# A minibinder on the surface of a gammaproteobacterial orphan protein

The binder covered a largely hydrophobic patch of helices and loops, edged with charged residues, on an orphan protein from Gammaproteobacteria. All structures and binding changes were computed, and none was confirmed by measurement.

Target: MNNIELSESGNKLAEEIDRLACDYHIKSDQHEILKWEASILWAKSKDLIEDCGLLETLKDSTLLSKWGSYLVKEIPEVAIKVEEFHQHYNRIKSR

Starting binder, 64 residues: SRRRRRLIREAVRLIRIILRRAKGERLAIYFFRKVKKIVEKGELNEKQLEKLIKNLKKILRKMQ

A model of the two together, with the target as the first chain:
Amino acid sequence: MNNIELSESGNKLAEEIDRLACDYHIKSDQHEILKWEASILWAKSKDLIEDCGLLETLKDSTLLSKWGSYLVKEIPEVAIKVEEFHQHYNRIKSR
Amino acid sequence: SRRRRRLIREAVRLIRIILRRAKGERLAIYFFRKVKKIVEKGELNEKQLEKLIKNLKKILRKMQ
């Protein structure tokens, strides 16, 4: 899978997760987790095309690190797709 | 420190410009609002802030 194809899949997953967030109250933890994950998928998908380096600066932030585990527990089928995307993204960025 | 606070103000200024230019892009707006919150909470040291500012400027150039 090349960068364009992975970026397209990331954008589709981001939109799917953004839609799922609408099933939860706007102040709920689930809504915040889903919106944040969708925004990260969006940012990584854009980075695959534009190579802007933004996510490297933020990778060690405690805000970025604390939300991923909630997704695995709460919505495991979505978490599988997200983890696969992040693994592919990391493989491409490590080349 | 005084330099760190100056870098925070610069990063926030750039993020505000990005947010104005991202009008209508829901996920971009959400992402950069979270980045702004990270910067304002003081989670980044001077080296991280300098790198962030460089990357924010790169993003802005591509939006022009």

Binder helix 2 lay across target W36, W42 and L54, while helix 3 followed target E50 to T57. Each round mutated the current lead, initially this starting design.

## Helix 2 and its neighbours

Round 1 changed Y to H at position 30 and F to L at position 32, and likely bound far worse. Binder Y30 had rested against target K35 and W36, and F32 against W42 and L54. The variant could not be placed reliably, perhaps because smaller side chains covered this surface poorly.

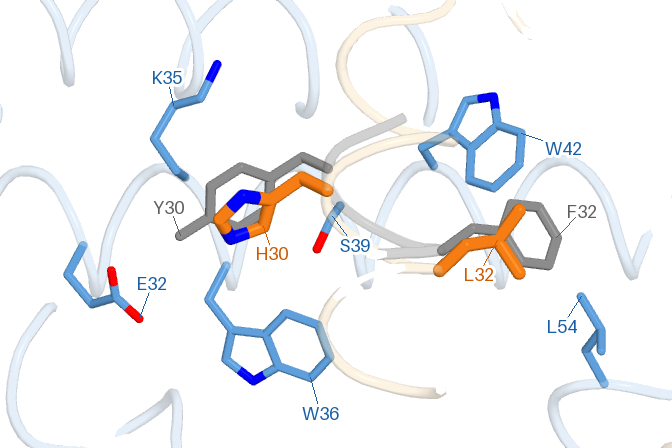
Y to H at 30 and F to L at 32 near target W36, W42 and L54, with old side chains gray, new ones orange and target residues blue. These views use one predicted model apiece and draw its polar contacts as dashes; only those that persist from model to model count as bonds in the text.

Round 2 tried A to S at position 28 and L to Y at position 52. The short version: likely worse binding. Serine still touched target W42, and tyrosine added a hydrogen bond to the backbone of target T57, so the contacts did not explain the decline.

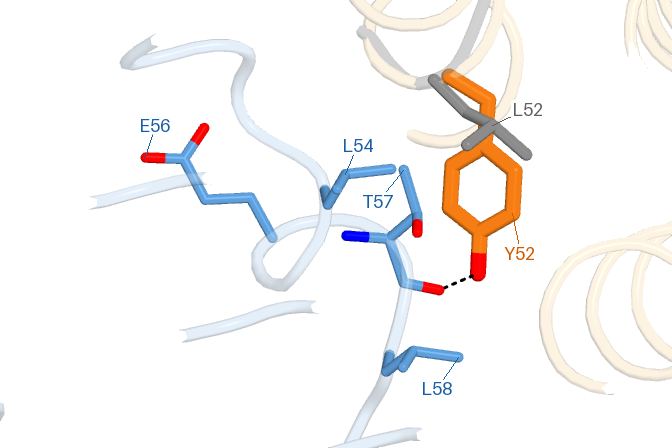
L to Y at 52 near target E56 and T57.

In round 3, L to V at position 27 and K to R at position 34 left a much weaker predicted binder. The shorter valine no longer reached target A14. Arginine kept the salt bridge to target E32 but lost L63. Either loss of packing may have mattered.

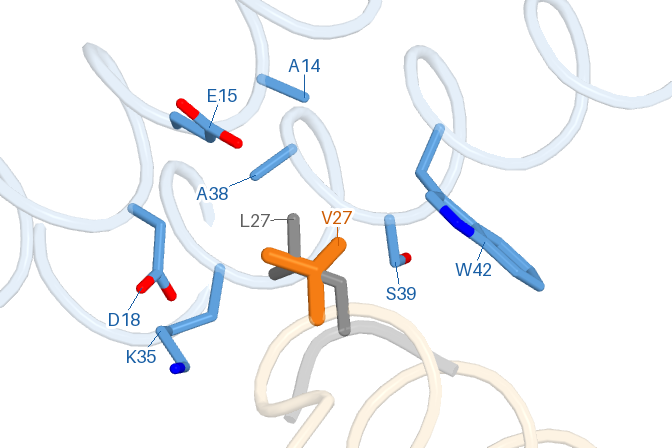
L to V at 27 near target A14, A38 and W42.

## The charged rim

Round 4 brought R to W at position 26 and E to R at position 43, which the model suggested loosened binding. Neutral tryptophan could not replace the salt bridges to target E15 and D18. In the binder's loop, arginine gave up a hydrogen bond to target S61 and merely grazed L63.

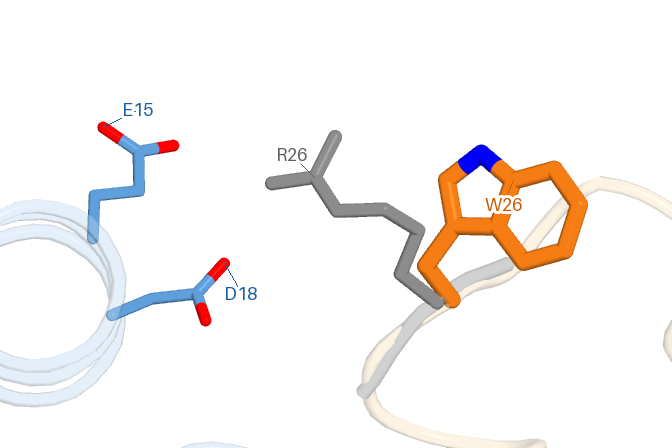
R to W at 26 near target E15 and D18.

In round 5, after N to R at position 55 and K to D at position 62, predicted affinity increased. Arginine moved a backbone hydrogen bond from target G53 to C52 and added packing there. Aspartate lost lysine's hydrogen bond to target E50 and put like charges together, so the gain had no clear explanation. This became the current lead.

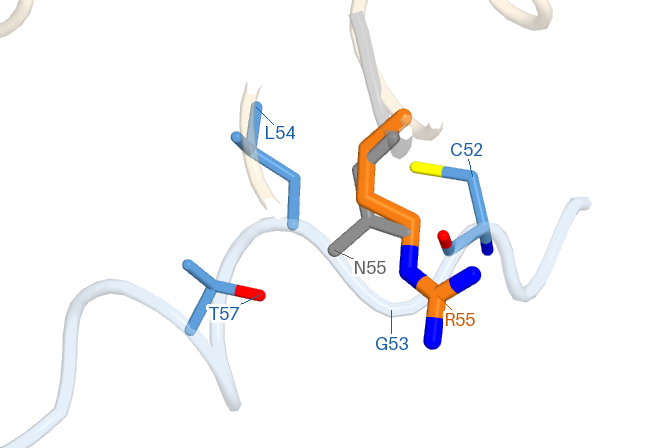
N to R at 55 near target C52, G53 and L54.

Round 6, K to E at position 34 with I to T at position 38, was a probable improvement, and both were carried forward. Glutamate lost contact with target E32 and W36 but kept L63, while threonine only brushed S61 and L63. Binder K58 regained target C52, but the contacts did not otherwise account for the result.

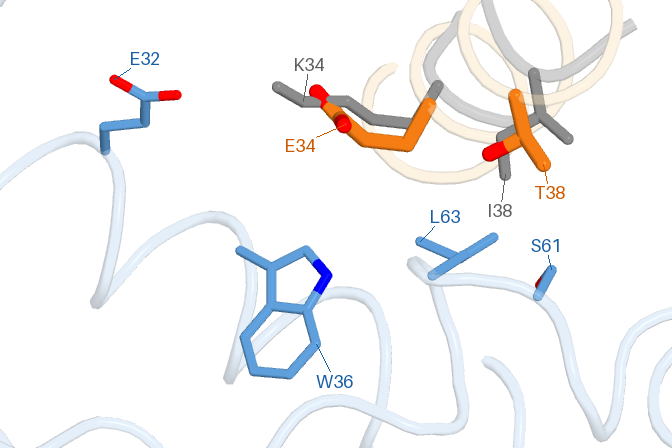
K to E at 34 and I to T at 38 near target E32, W36 and L63.

## The central patch and the binder's loop

Round 7 changed L to P at position 27 and D to F at position 62, and likely bound far worse than the current lead. Leucine had nestled among target A14, D18, A38 and W42, whereas aspartate had no lasting partner. No dependable complex emerged, possibly because proline disturbed helix 2.

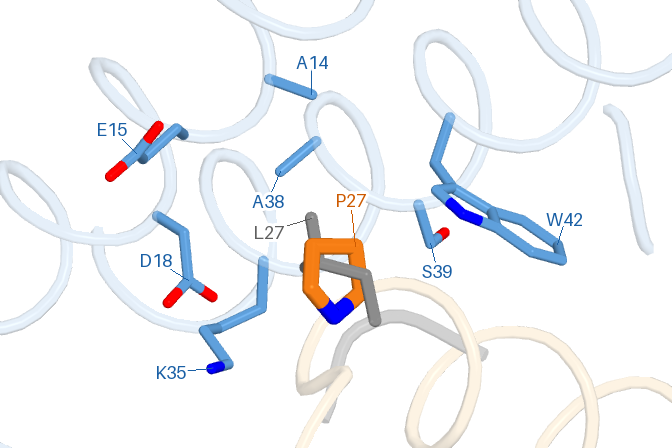
L to P at 27 near target A14, A38 and W42.

For round 8, A to P at position 28 and E to L at position 43, the verdict was likely much worse binding. The binder's placement became uncertain. Proline may have distorted the helix beside target W42, and leucine's side chain could not make the hydrogen bonds that glutamate now formed with target T62.

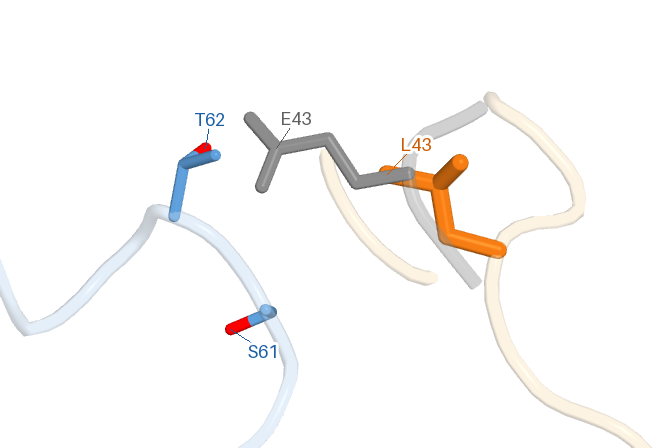
E to L at 43 near target S61 and T62.

In round 9, Y to F at position 30 and E to Y at position 43 left a far weaker predicted binder. Phenylalanine kept the packing against target K35, W36 and S39 but, lacking a hydroxyl, lost a hydrogen bond to the E32 backbone. The new tyrosine scarcely reached target T62. Both mutations thus removed polar anchors, a plausible cause.

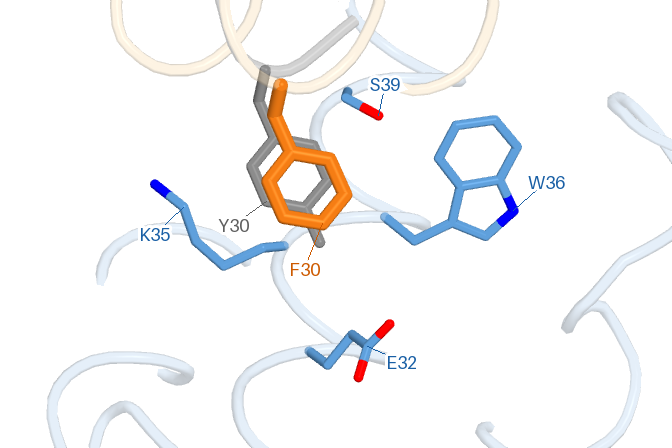
Y to F at 30 near target E32, K35 and W36.

Round 10 made A to V at position 28 and K to I at position 51, and modelled binding loosened greatly. Valine still met target W42 and isoleucine settled against T57, though binder K58 lost target C52. These small shifts hardly explained the drop, although valine does suit helices less well than alanine.

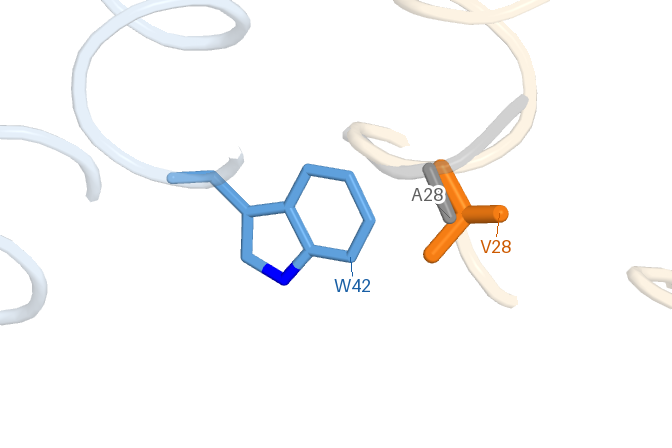
A to V at 28 beside target W42.

With L to T at position 27 and F to V at position 32 in round 11, predicted affinity fell sharply. No trustworthy arrangement was found. Both replacements were shorter and branched near the backbone, so they probably filled the spaces by target W42 and L54 poorly.

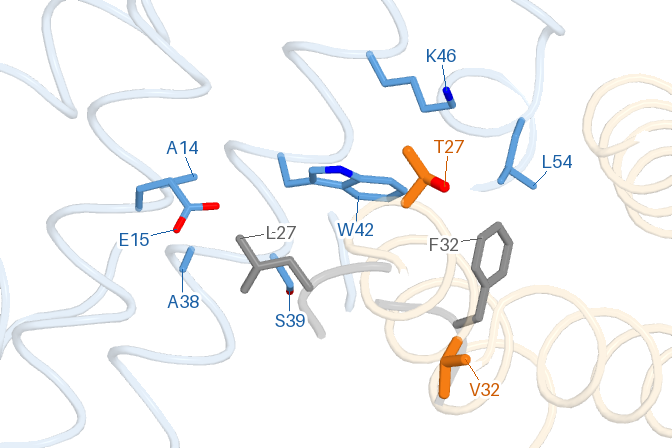
L to T at 27 and F to V at 32, laid onto the earlier design's pose, near target W42 and L54.

Round 12, L to K at position 27 with F to Y at position 31, was a probable severe impairment. Binder F31 had sat among target I40, W42, A43, L54, L55 and L63. The variant had no convincing position, perhaps because a charge and a hydroxyl were costly to bury in this patch.

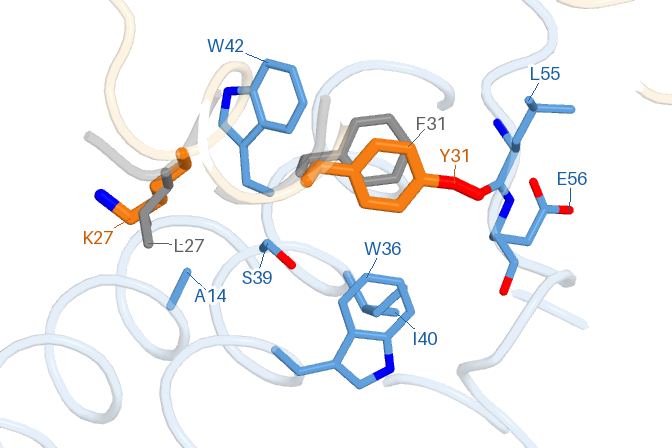
F to Y at 31 and L to K at 27 near target A14, I40 and W42.

Round 13 changed F to H at position 31 and E to M at position 43, and likely bound far worse. The complex was again uncertain. Histidine offered a smaller, more polar ring to the hydrophobic pocket, and methionine was ill equipped to hydrogen-bond with target T62.

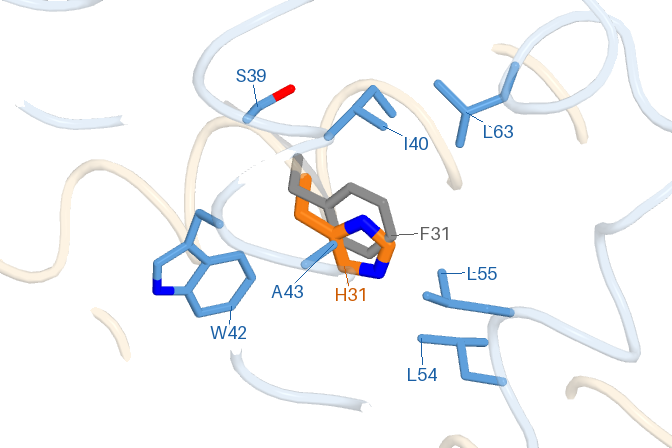
F to H at 31, laid onto the earlier design's pose, near target I40, W42 and L54.

Round 14 tried F to L at position 31 and M in place of E at position 34. In short: likely much worse binding. Glutamate had touched target L63, but the new contacts could not be read reliably. Since leucine is also hydrophobic, the pocket may have required phenylalanine's size and flat shape too.

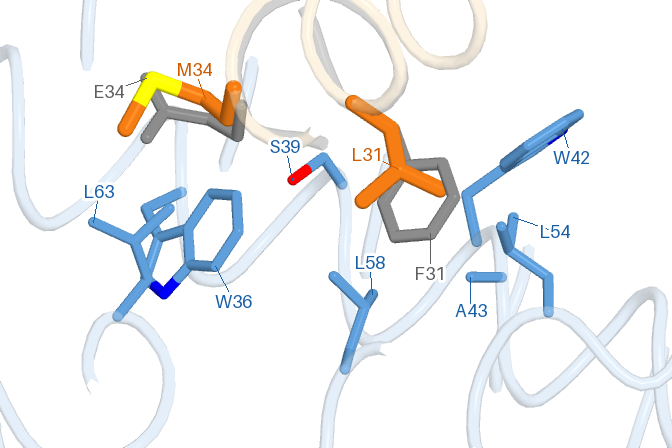
F to L at 31 and E to M at 34 near target W36, W42 and L63.

## Helix 3 and the adjoining patch

In round 15, R to N at position 55 and D to F at position 62 gave a stronger predicted binder, which became the current lead. The restored asparagine kept the backbone hydrogen bond to target C52 and added one to T57. Phenylalanine lay against target E50 and C52, where aspartate had made no stable contact. Its presence in round 7 suggested that proline had been the problem there.

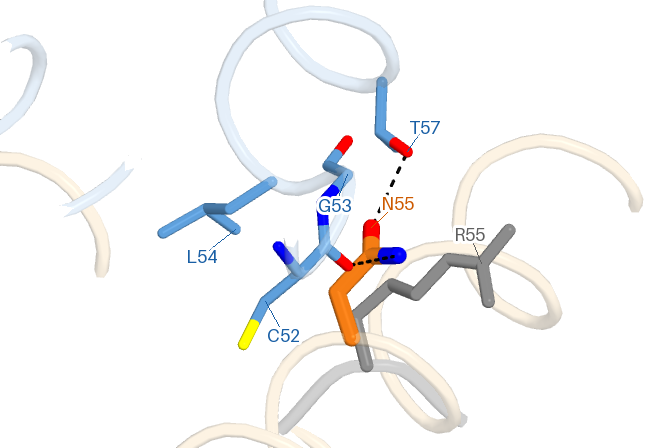
R to N at 55 near target C52 and T57.

Round 16 combined L to P at position 27 with I to V at position 59, and the model suggested much looser binding. Proline lost target A14 and S39, and valine kept L54 but fell short of C52. Both changes thinned the packing, a likely reason.

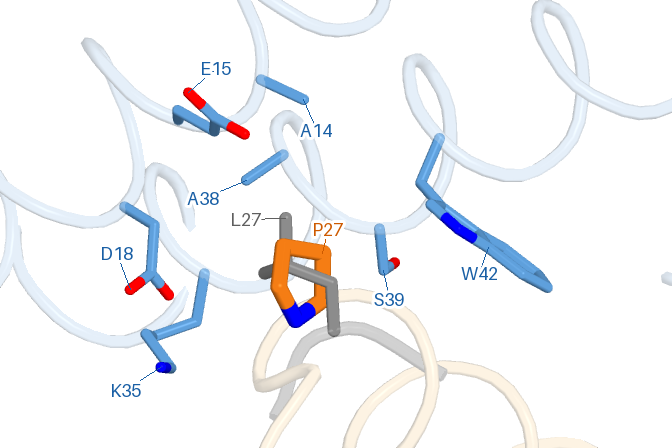
L to P at 27 near target A14, S39 and W42.

After N to H at position 55 and I to L at position 59 in round 17, predicted affinity dropped steeply. Histidine lost the hydrogen bond to target T57, and leucine held neither C52 nor L54. Binder K58 and F62 also lost contacts, suggesting that helix 3 sat less snugly.

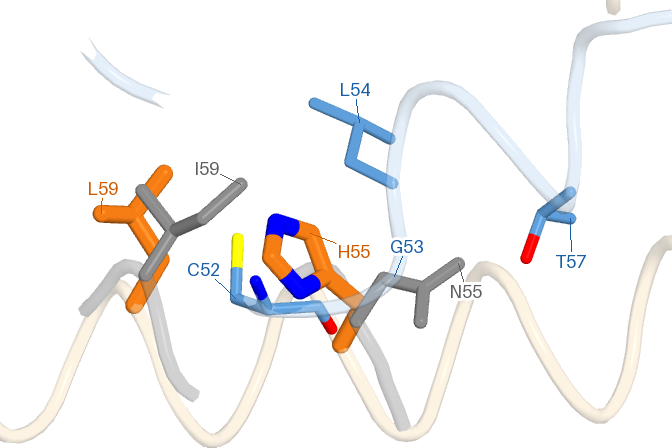
N to H at 55 and I to L at 59 near target C52, L54 and T57.

## The interface as a whole

The best design came from round 15 and was predicted to bind far better than the start. It carried K to E at position 34, I to T at position 38 and K to F at position 62.

Final binder: SRRRRRLIREAVRLIRIILRRAKGERLAIYFFREVKKTVEKGELNEKQLEKLIKNLKKILRFMQ

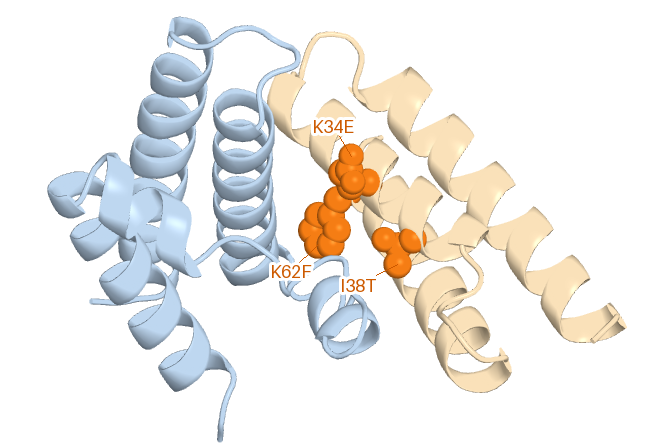
The final complex, with the target pale blue, the binder pale orange and side chains differing from the start as orange spheres.

Because mutations came in pairs, preferences at single positions remained inferences. The predictions favored a hydrophobic centre on the binder: leucine at 27, small alanine at 28, tyrosine at 30 and phenylalanines at 31 and 32, covering target W36, W42 and L54. Around it, they favored binder R26 facing target E15 and D18, and binder E43 hydrogen-bonded to target T62. On helix 3, they favored N55 for hydrogen bonds, with I59 and F62 against target C52. Glutamate at 34 and threonine at 38 helped together, for unclear reasons.

The changes to avoid were proline in helix 2, smaller or more polar residues at 27, 31 and 32, and loss of the polar anchors at 26 and 43.